The target is a TF-B3 domain-containing protein from Salicaceae.

Target sequence: MEKIFTKKLNNIDIERRIVLSENLIKGFPRGHEEYLKFKDEDGRVWTFRCRVPPGGSSRPALSGDWFVFVRSKQLKVGDVIEIALDREKDRSGVDQFTIRFKKQLDR

Starting binder, a nanobody numbered sequentially along its chain: QLQLVESGGGLVQAGGSMRLSCAASRNVFLYSMGWHRQAPGKQRELVAKIILNITNYADSVKGRFTISRDNTKNTVYLQMNSLKVEDTAVYYCAAFVPSTDEFYWGQGTQVTVSS

Predicted structure:
């Protein structure tokens, strides 16, 4: 399991879209979009739209079913998400994005 | 509809170096791009792969081979150093598309390492 992105969720992430780090998606063309499959800890597959907005920010963002994921998992501001790559070293070329979260229950 | 074209293969002496190129017909930044090889009488095996900027290598080539990419040219490279006779194989460029679970393959390029 290779961790690629961890973020403490803010209001924009919960309500609109989650912006990814620039270093993660270096070279991703503006206006280009791709649909990516993410597997959660229960084995459910979520399809998020990954896109760099044409104006303003040059950083990729996940949207589309992202909002459904947020509501389904009851994610709130302060919760942490982790995106990782599950690389099957025994299998030729197959990679699977994964998404996990940690509720902010302890302070 | 993704086309992959390999180039750069040929004959090289053991201990030498060679660079393979794989040109893609469109942007592949979010795909798992890789090099696989098939030696005579053996099954095809993964050599190296890259997705985003995350790389992985087979143990047999670690430290000798480097996968890289140029997203402005939609091109993936395999730099092969300290080549051994056992590296002799047909090398294939491959793309795994995580959103569709599909593989796309090039036609392969022969690499022959002579003693």
């Amino acid at each position: 399991m290779e961790k690629i992105f961890t973020k403490k969720l803010n209001n924009i992430d919960i309500e609109r879209r989650i912006v990814l780090s620039e270093n993660l998606i270096k070279g991703f063309p503006r206006g280009h979009e791709e649909y990516l499959k993410f597997k959660d800890e229960d084995g459910r597959v979520w399809t998020f739209r990954c896109r760099v907005p044409p104006g303003g920010s040059s950083r990729p963002a996940l949207s589309g079913d992202w909002f459904v994921f947020v509501r389904s998992k009851q994610l709130k501001v302060g919760d942490v998400i982790e995106i990782a790559l599950d690389r099957e070293k025994d299998r030729s070329g197959v990679d699977q994005f994964t998404i996990r979260f940690k509720k902010q229950l302890d302070r | 509809q993704l086309q992959l074209v390999e180039s750069g293969g040929g004959l090289v002496q053991a201990g030498g170096s060679m660079r393979l190129s794989c040109a893609a017909s469109r942007n592949v930044f979010l795909y798992s791009m890789g090099w696989h090889r098939q030696a005579p009488g053996k099954q095809r095996e993964l050599v190296a792969k890259i997705i985003l900027n995350i790389t992985n290598y087979a143990d047999s080539v670690k430290g000798r081979f480097t996968i890289s990419r140029d997203n402005t040219k939609n091109t993936v490279y395999l730099q092969m150093n300290s080549l051994k006779v056992e590296d002799t194989a047909v090398y294939y460029c491959a793309a795994f598309v995580p959103s569709t679970d599909e593989f796309y393959w090039g036609q392969g390029t022969q690499v022959t390492v002579s003693s």

All structures and all effects of sequence changes are computational predictions, not measurements.

## Trial 1: F96L

The binder's F96, in CDR3, rests against target V94 and D95. Changing it to leucine is predicted to be unfavorable for binding, and the starting design remains the incumbent. L96 keeps only the contact with V94, and binder K49 loses its hydrogen bond to that residue's backbone. Although CDR1 gains some contacts, the smaller side chain probably supports this target loop less well than the ring does.

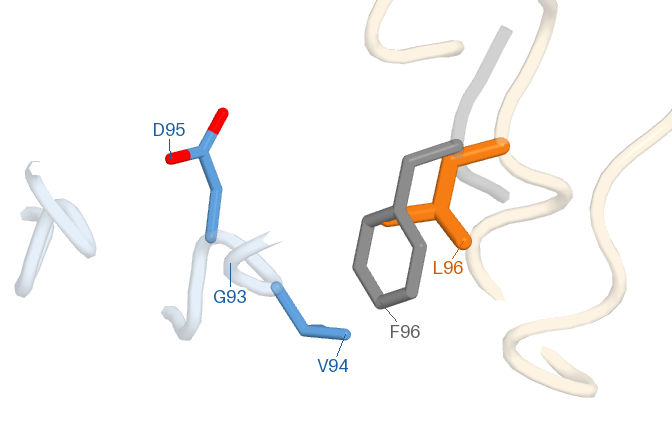
F96L beside target G93, V94 and D95, with the old side chain in gray, the new one in orange and target residues in blue. Throughout, dashed lines are the polar contacts of just the one model drawn; the text counts only contacts that most of the models share.

## Trial 2: L30I and N56L

Binder L30 in CDR1 sits against target F28, E34 and L36, while N56 in CDR2 grazes target R87. Modelling L30I with N56L suggests much poorer binding, and the pair is dropped. The variant cannot be placed reliably on the target. Isoleucine branches closer to the backbone and may fit the leucine site badly, but N56L could also be responsible.

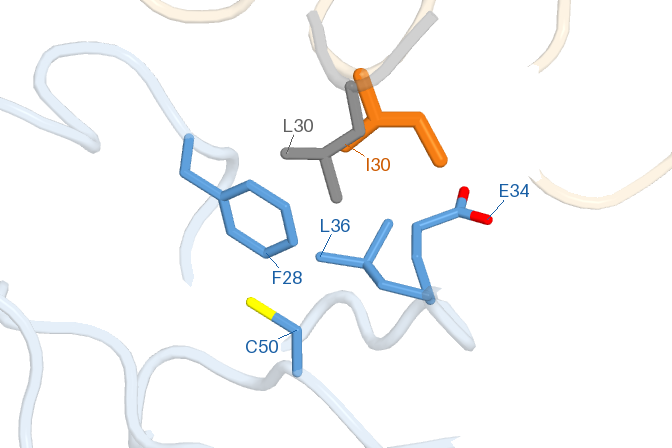
L30I with target F28, E34, L36 and C50.

## Trial 3: Y31R and L52Y

Binder Y31 in CDR1 hydrogen bonds to target E34, and L52 in CDR2 lies against target I25 and F97. With Y31R and L52Y in place, the binder is expected to hold the target far more loosely, so the incumbent stays. No dependable arrangement emerges. Arginine could in principle pair with E34, but that prospect apparently does not offset losing the tyrosine, crowding the hydrophobic site at position 52, or both.

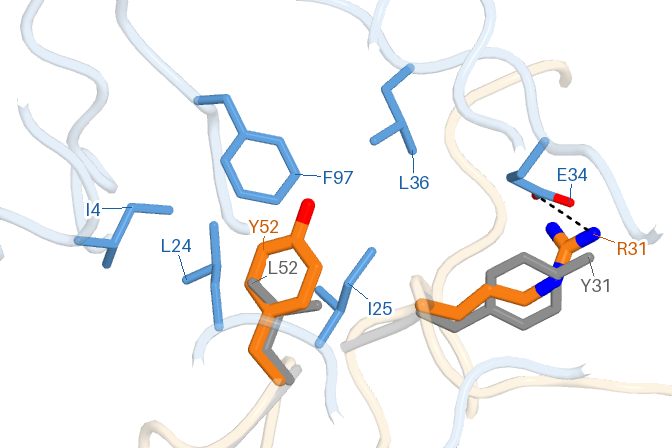
L52Y and Y31R with target I4, L24, I25, E34, L36 and F97.

## Trial 4: T55I and N56L

These CDR2 neighbors meet target R87, T55 through a backbone hydrogen bond and N56 only marginally. Once T55I and N56L are introduced, the predicted interaction weakens, and neither is kept. The binding geometry becomes uncertain. A backbone bond needs no particular side chain, so the hydrophobic pair may instead alter the loop's shape or suit its charged surroundings poorly.

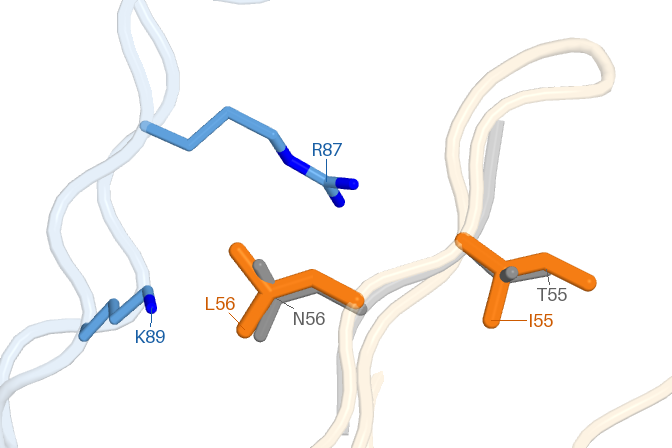
N56L and T55I near target R87 and K89.

## Trial 5: N53G and F103I

Binder N53 in CDR2 brushes target K26, and F103 in CDR3 covers target G93 and V94. The model indicates that N53G with F103I weakens the interface, leaving the incumbent in place. G53 has no consistent partner, and I103 only skims target S92. Losing the flat ring over the glycine is a plausible cause, though added flexibility in CDR2 may contribute.

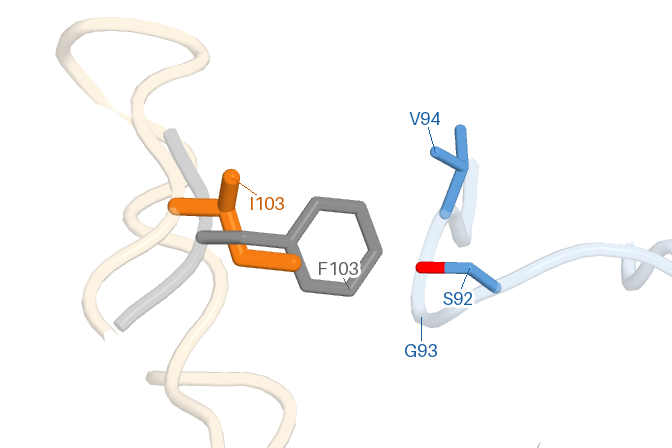
F103I with target S92, G93 and V94.

## Trial 6: L52E and S99I

Binder L52 contacts target I25 and F97. In CDR3, S99 hydrogen bonds to the backbone of target Y35 and, through its own backbone, to target K37. Versus the incumbent, the variant with L52E and S99I is predicted to be much the weaker binder and is discarded. Its placement is unreliable. A charge on a hydrophobic patch and the loss of a bonding hydroxyl could each be costly.

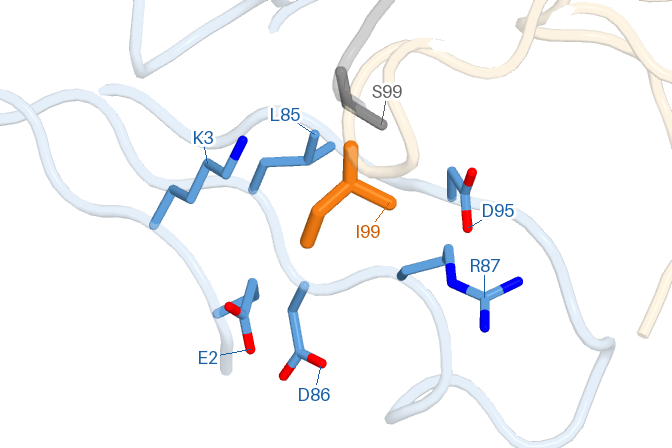
S99I, with the old binder laid onto the new pose, and target E2, K3, L85, D86, R87 and D95.

## Trial 7: F29L and S32T

In CDR1, F29 lies against target I25, K26 and F28, and S32 touches and hydrogen bonds to target D95. Together, F29L and S32T are predicted to be favorable for binding, and this variant becomes the incumbent.

L29 rests on target I25, and T32 preserves the bond to D95. Binder L30 now also reaches target I25 and C50, and binder I54 gains a backbone hydrogen bond to target R87. The smaller leucine may let CDR1 settle closer, while threonine's methyl may steady its hydroxyl. Their contributions cannot be separated.

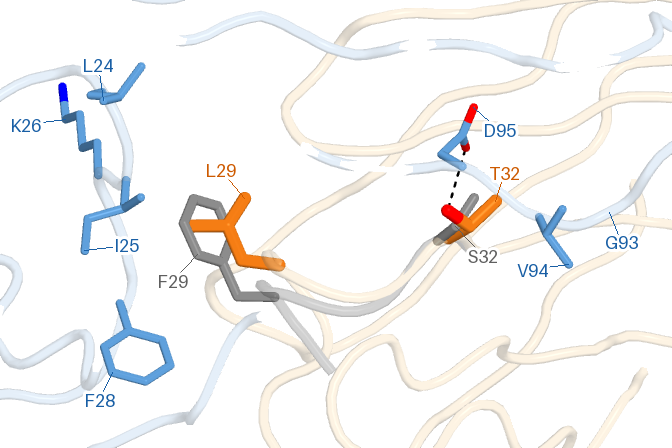
F29L and S32T with target L24, I25, K26, F28, G93, V94 and D95.

## Trial 8: T32H and F96Y

Binder T32 bonds to target D95, and binder F96 leans on the adjacent V94. Evaluating T32H with F96Y suggests much poorer predicted binding, so both are rejected. The model finds no trustworthy pose. Both changes enlarge side chains facing the same target loop, where there may be little spare room.

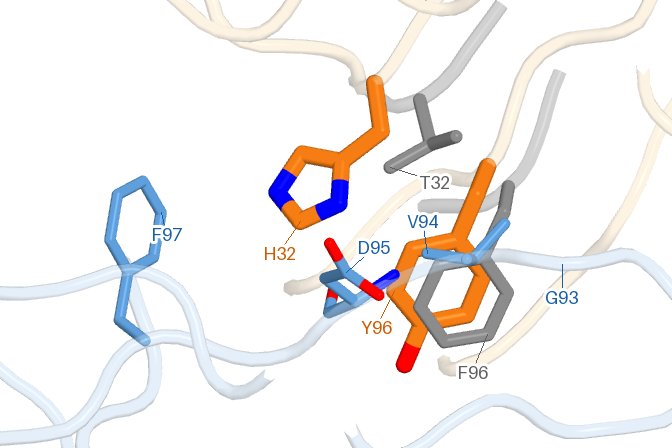
T32H and F96Y with target G93, V94, D95 and F97.

## Trial 9: L29D and N56D

Binder L29 contacts target I25, while N56 lies at the fringe of target R87 and D90. With aspartate at both positions, the binder is predicted to bind more loosely, and the incumbent stands. D29 only grazes target K26, G27 and F28, D56 forms no salt bridge with R87, and binder T32 loses its bond to target D95. A carboxylate is probably a poor substitute for leucine against the nonpolar I25.

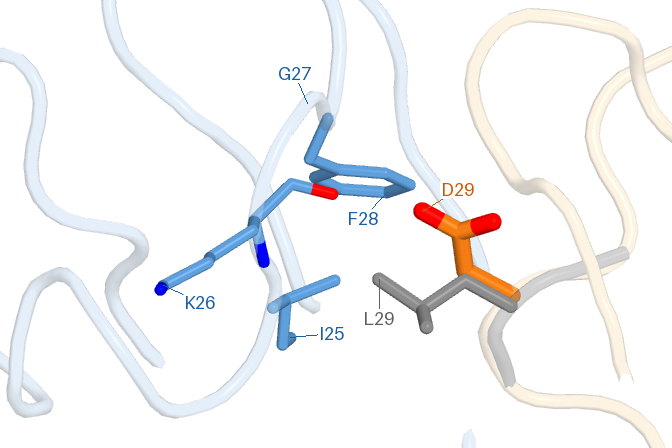
L29D with target I25, K26, G27 and F28.

## Trial 10: F103T

The ring of binder F103 lies over target G93 and V94. Once F103T is introduced, the computed interaction weakens sharply, and the change is dropped. T103 makes no lasting contact, and binder K49 loses its bond to the V94 backbone. This single change supports the reading of trial 5: a broad ring appears to reach a surface that shorter, branched side chains miss.

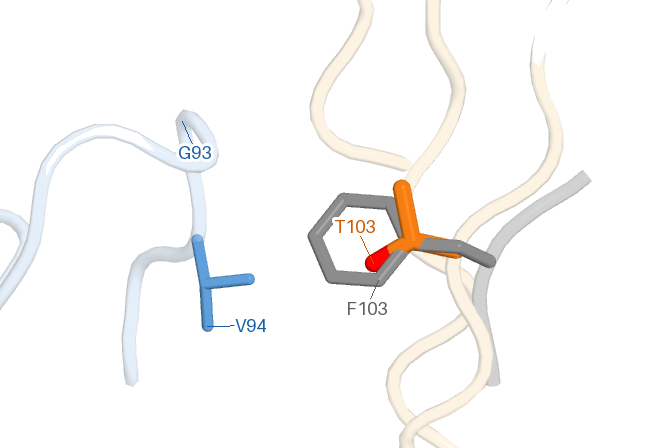
F103T with target G93 and V94.

## Trial 11: P98S

Binder P98 in CDR3 makes only glancing contact with target K37. According to the model, P98S strengthens the interface, and it is carried forward. S98 touches target L36 and K37 lightly, and binder K49 gains packing against target D95. These small differences do not clearly explain the gain, though removing proline's backbone constraint may let CDR3 sit more comfortably.

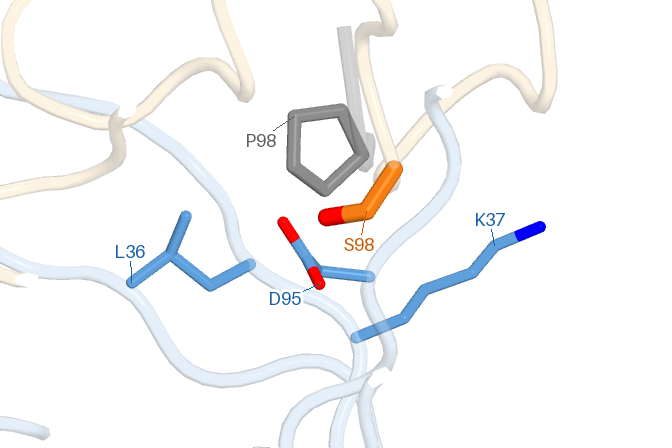
P98S with target L36, K37 and D95.

## Trial 12: I51Y

Binder I51 in CDR2 nestles against target L85 and F97. Versus the incumbent, the I51Y variant is expected to be a far weaker binder and is set aside. Its contacts cannot be assigned with confidence. The hydrophobic site probably accepts a compact aliphatic group but cannot accommodate a longer ring with a polar tip.

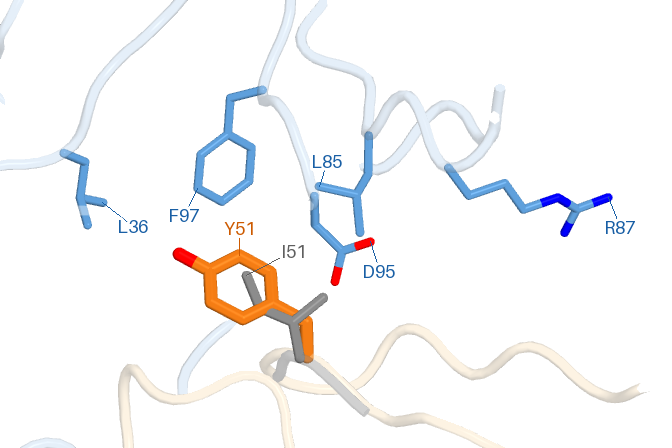
I51Y with target L36, L85, R87, D95 and F97.

## Trial 13: L52M and S98P

In the incumbent, L52 contacts target I4 and I25, and S98 brushes target L36 and K37. Combining L52M with the reversion S98P is predicted to be roughly neutral for binding, so the incumbent is retained. M52 meets target L24, I25 and F97, while P98 remains peripheral. Since serine outperforms proline in trial 11, a benefit from methionine may be cancelling the cost of the reversion.

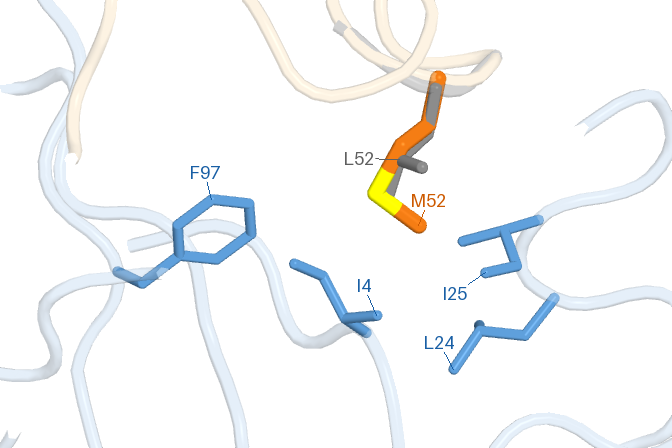
L52M with target I4, L24, I25 and F97.

## Trial 14: L29F and Y31L

Binder L29 now rests on target I25 and F28, and Y31 both contacts and hydrogen bonds to target E34. Modelling L29F with Y31L suggests poorer binding, and neither is kept. F29 has the same partners as the leucine, but L31 scarcely reaches E34. The lost hydrogen bond is the likeliest cause, although the trial also reverses part of an earlier gain.

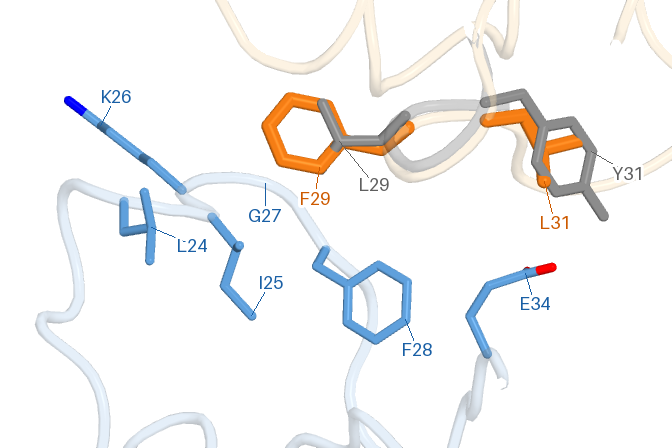
L29F and Y31L with target L24, I25, K26, G27, F28 and E34.

## Trial 15: T32L and A58R

Binder T32 hydrogen bonds to target D95, and A58 in CDR2 just reaches target D90. Carrying T32L and A58R, the binder is predicted to bind much more loosely, so the incumbent remains. L32 touches target V94 and D95 without the hydrogen bond, R58 finds no stable partner, and binder K49 loses its bond to the V94 backbone. Leucine in place of a small hydroxyl side chain probably disrupts this polar cluster.

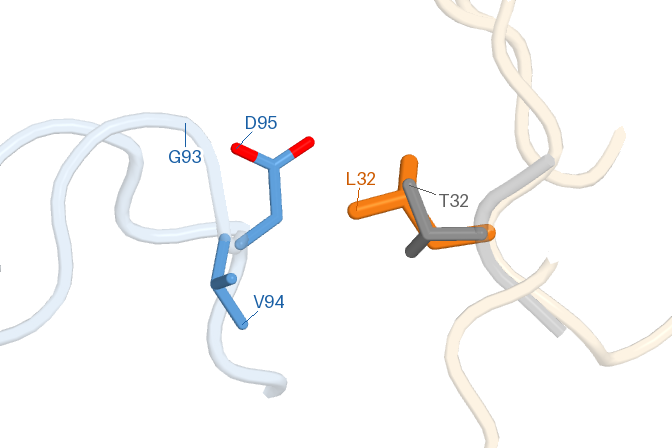
T32L with target G93, V94 and D95.

## Trial 16: A58Y and F96Q

Binder A58 sits at the edge of target D90, and F96 contacts target V94. Once A58Y and F96Q are introduced, the modelled interaction weakens greatly, and the pair is rejected. Y58 reaches target R91 and Q96 still meets V94, but hydrogen bonds from binder Y31 to target E34 and from binder K49 to V94 disappear. As in trial 1, removing the ring at position 96 may unsettle contacts beyond its own.

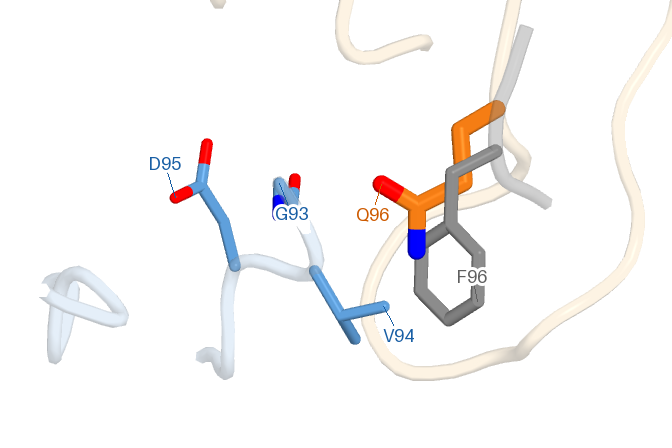
F96Q with target G93, V94 and D95.

## Trial 17: L30M and T32Y

Binder L30 lies among target I25, F28, E34, L36 and C50, while T32 bonds to target D95. The model indicates that L30M with T32Y severely weakens the interface, and the incumbent holds. The binder shifts: M30 meets target F28, H32, E34 and C50, Y32 bonds to the backbone of target G93, and binder N27 and L29 lose their packing. The bulky tyrosine may push CDR1 out of position, though methionine could share the blame.

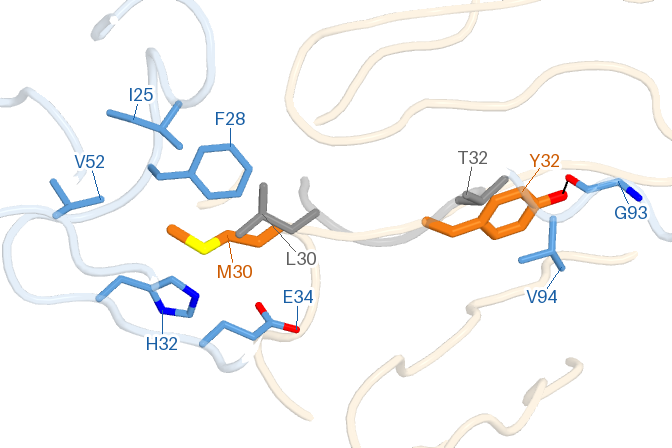
L30M and T32Y with target I25, F28, H32, E34, V52, G93 and V94.

## Trial 18: L52M and N56S

Binder L52 touches target I4 and I25, and N56 skims target R87 and K89. Versus the incumbent, the variant with L52M and N56S is predicted to be the stronger binder, and it takes over.

M52 spans target I4, L24 and F97, while S56 stays marginal. Binder K49 gains contact with target D90, and framework L46 with target R91. Flexible methionine may follow the hydrophobic surface better, consistent with trial 13, but the smaller serine may also help.

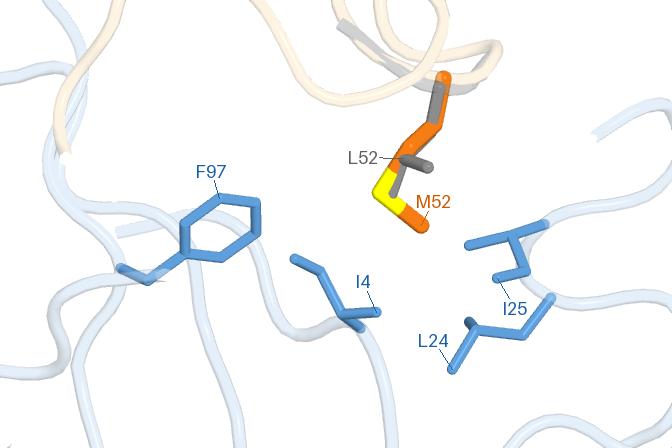
L52M among target I4, L24, I25 and F97.

## Trial 19: Y31L and M52V

Binder Y31 bonds to target E34, and M52 lies across target I4, L24 and F97. Y31L with M52V is predicted to be strongly unfavorable for binding, and both are discarded. L31 again hardly meets E34, and V52 reaches only target I25. The variant probably suffers both from the lost hydrogen bond and from a side chain too short to fill the hydrophobic patch.

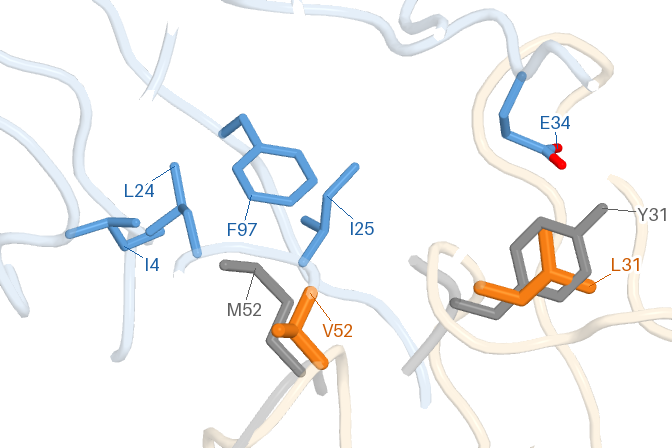
M52V and Y31L with target I4, L24, I25, E34 and F97.

## The resulting design

The best design is the variant from trial 18, which carries F29L, S32T, L52M, N56S and P98S. Its predicted binding is far better than that of the starting design, and its interface is modelled with confidence.

Final sequence: QLQLVESGGGLVQAGGSMRLSCAASRNVLLYTMGWHRQAPGKQRELVAKIIMNITSYADSVKGRFTISRDNTKNTVYLQMNSLKVEDTAVYYCAAFVSSTDEFYWGQGTQVTVSS

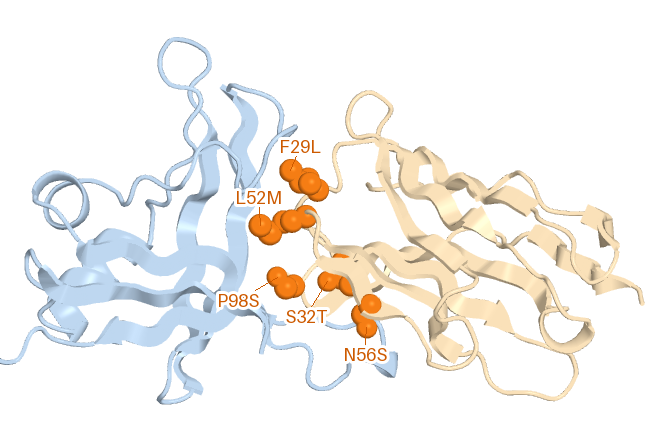
The whole final complex, with the target in pale blue, the binder in pale orange and side chains that differ from the start as orange spheres.

## What the target wants from a binder

The predictions favor well-fitted, nonaromatic hydrophobic side chains on the target's nonpolar surface. Binder L29 and L30 cover target I25 and F28, I51 fits against target L85 and F97, and M52 spans target I4, L24 and F97. The target loop around G93 and V94 instead favors phenylalanine at binder positions 96 and 103.

Polar contacts complete the modelled interface. Binder Y31 bonds to target E34, and a small hydroxyl side chain at position 32 bonds to target D95. Binder K49, which is never varied, forms salt bridges with target D90 and D95. Backbone hydrogen bonds join binder I54 and T55 to target R87, and binder S99 to target K37. At the binder's periphery, serine is favored over proline at position 98 and is at least tolerated at 56.

Single changes argue against tyrosine at binder position 51, leucine at 96 and threonine at 103. Paired changes argue, less directly, against acidic residues at 29 or 52, valine or tyrosine at 52, bulky residues at 32, leucine at 56, and replacing L30 or Y31.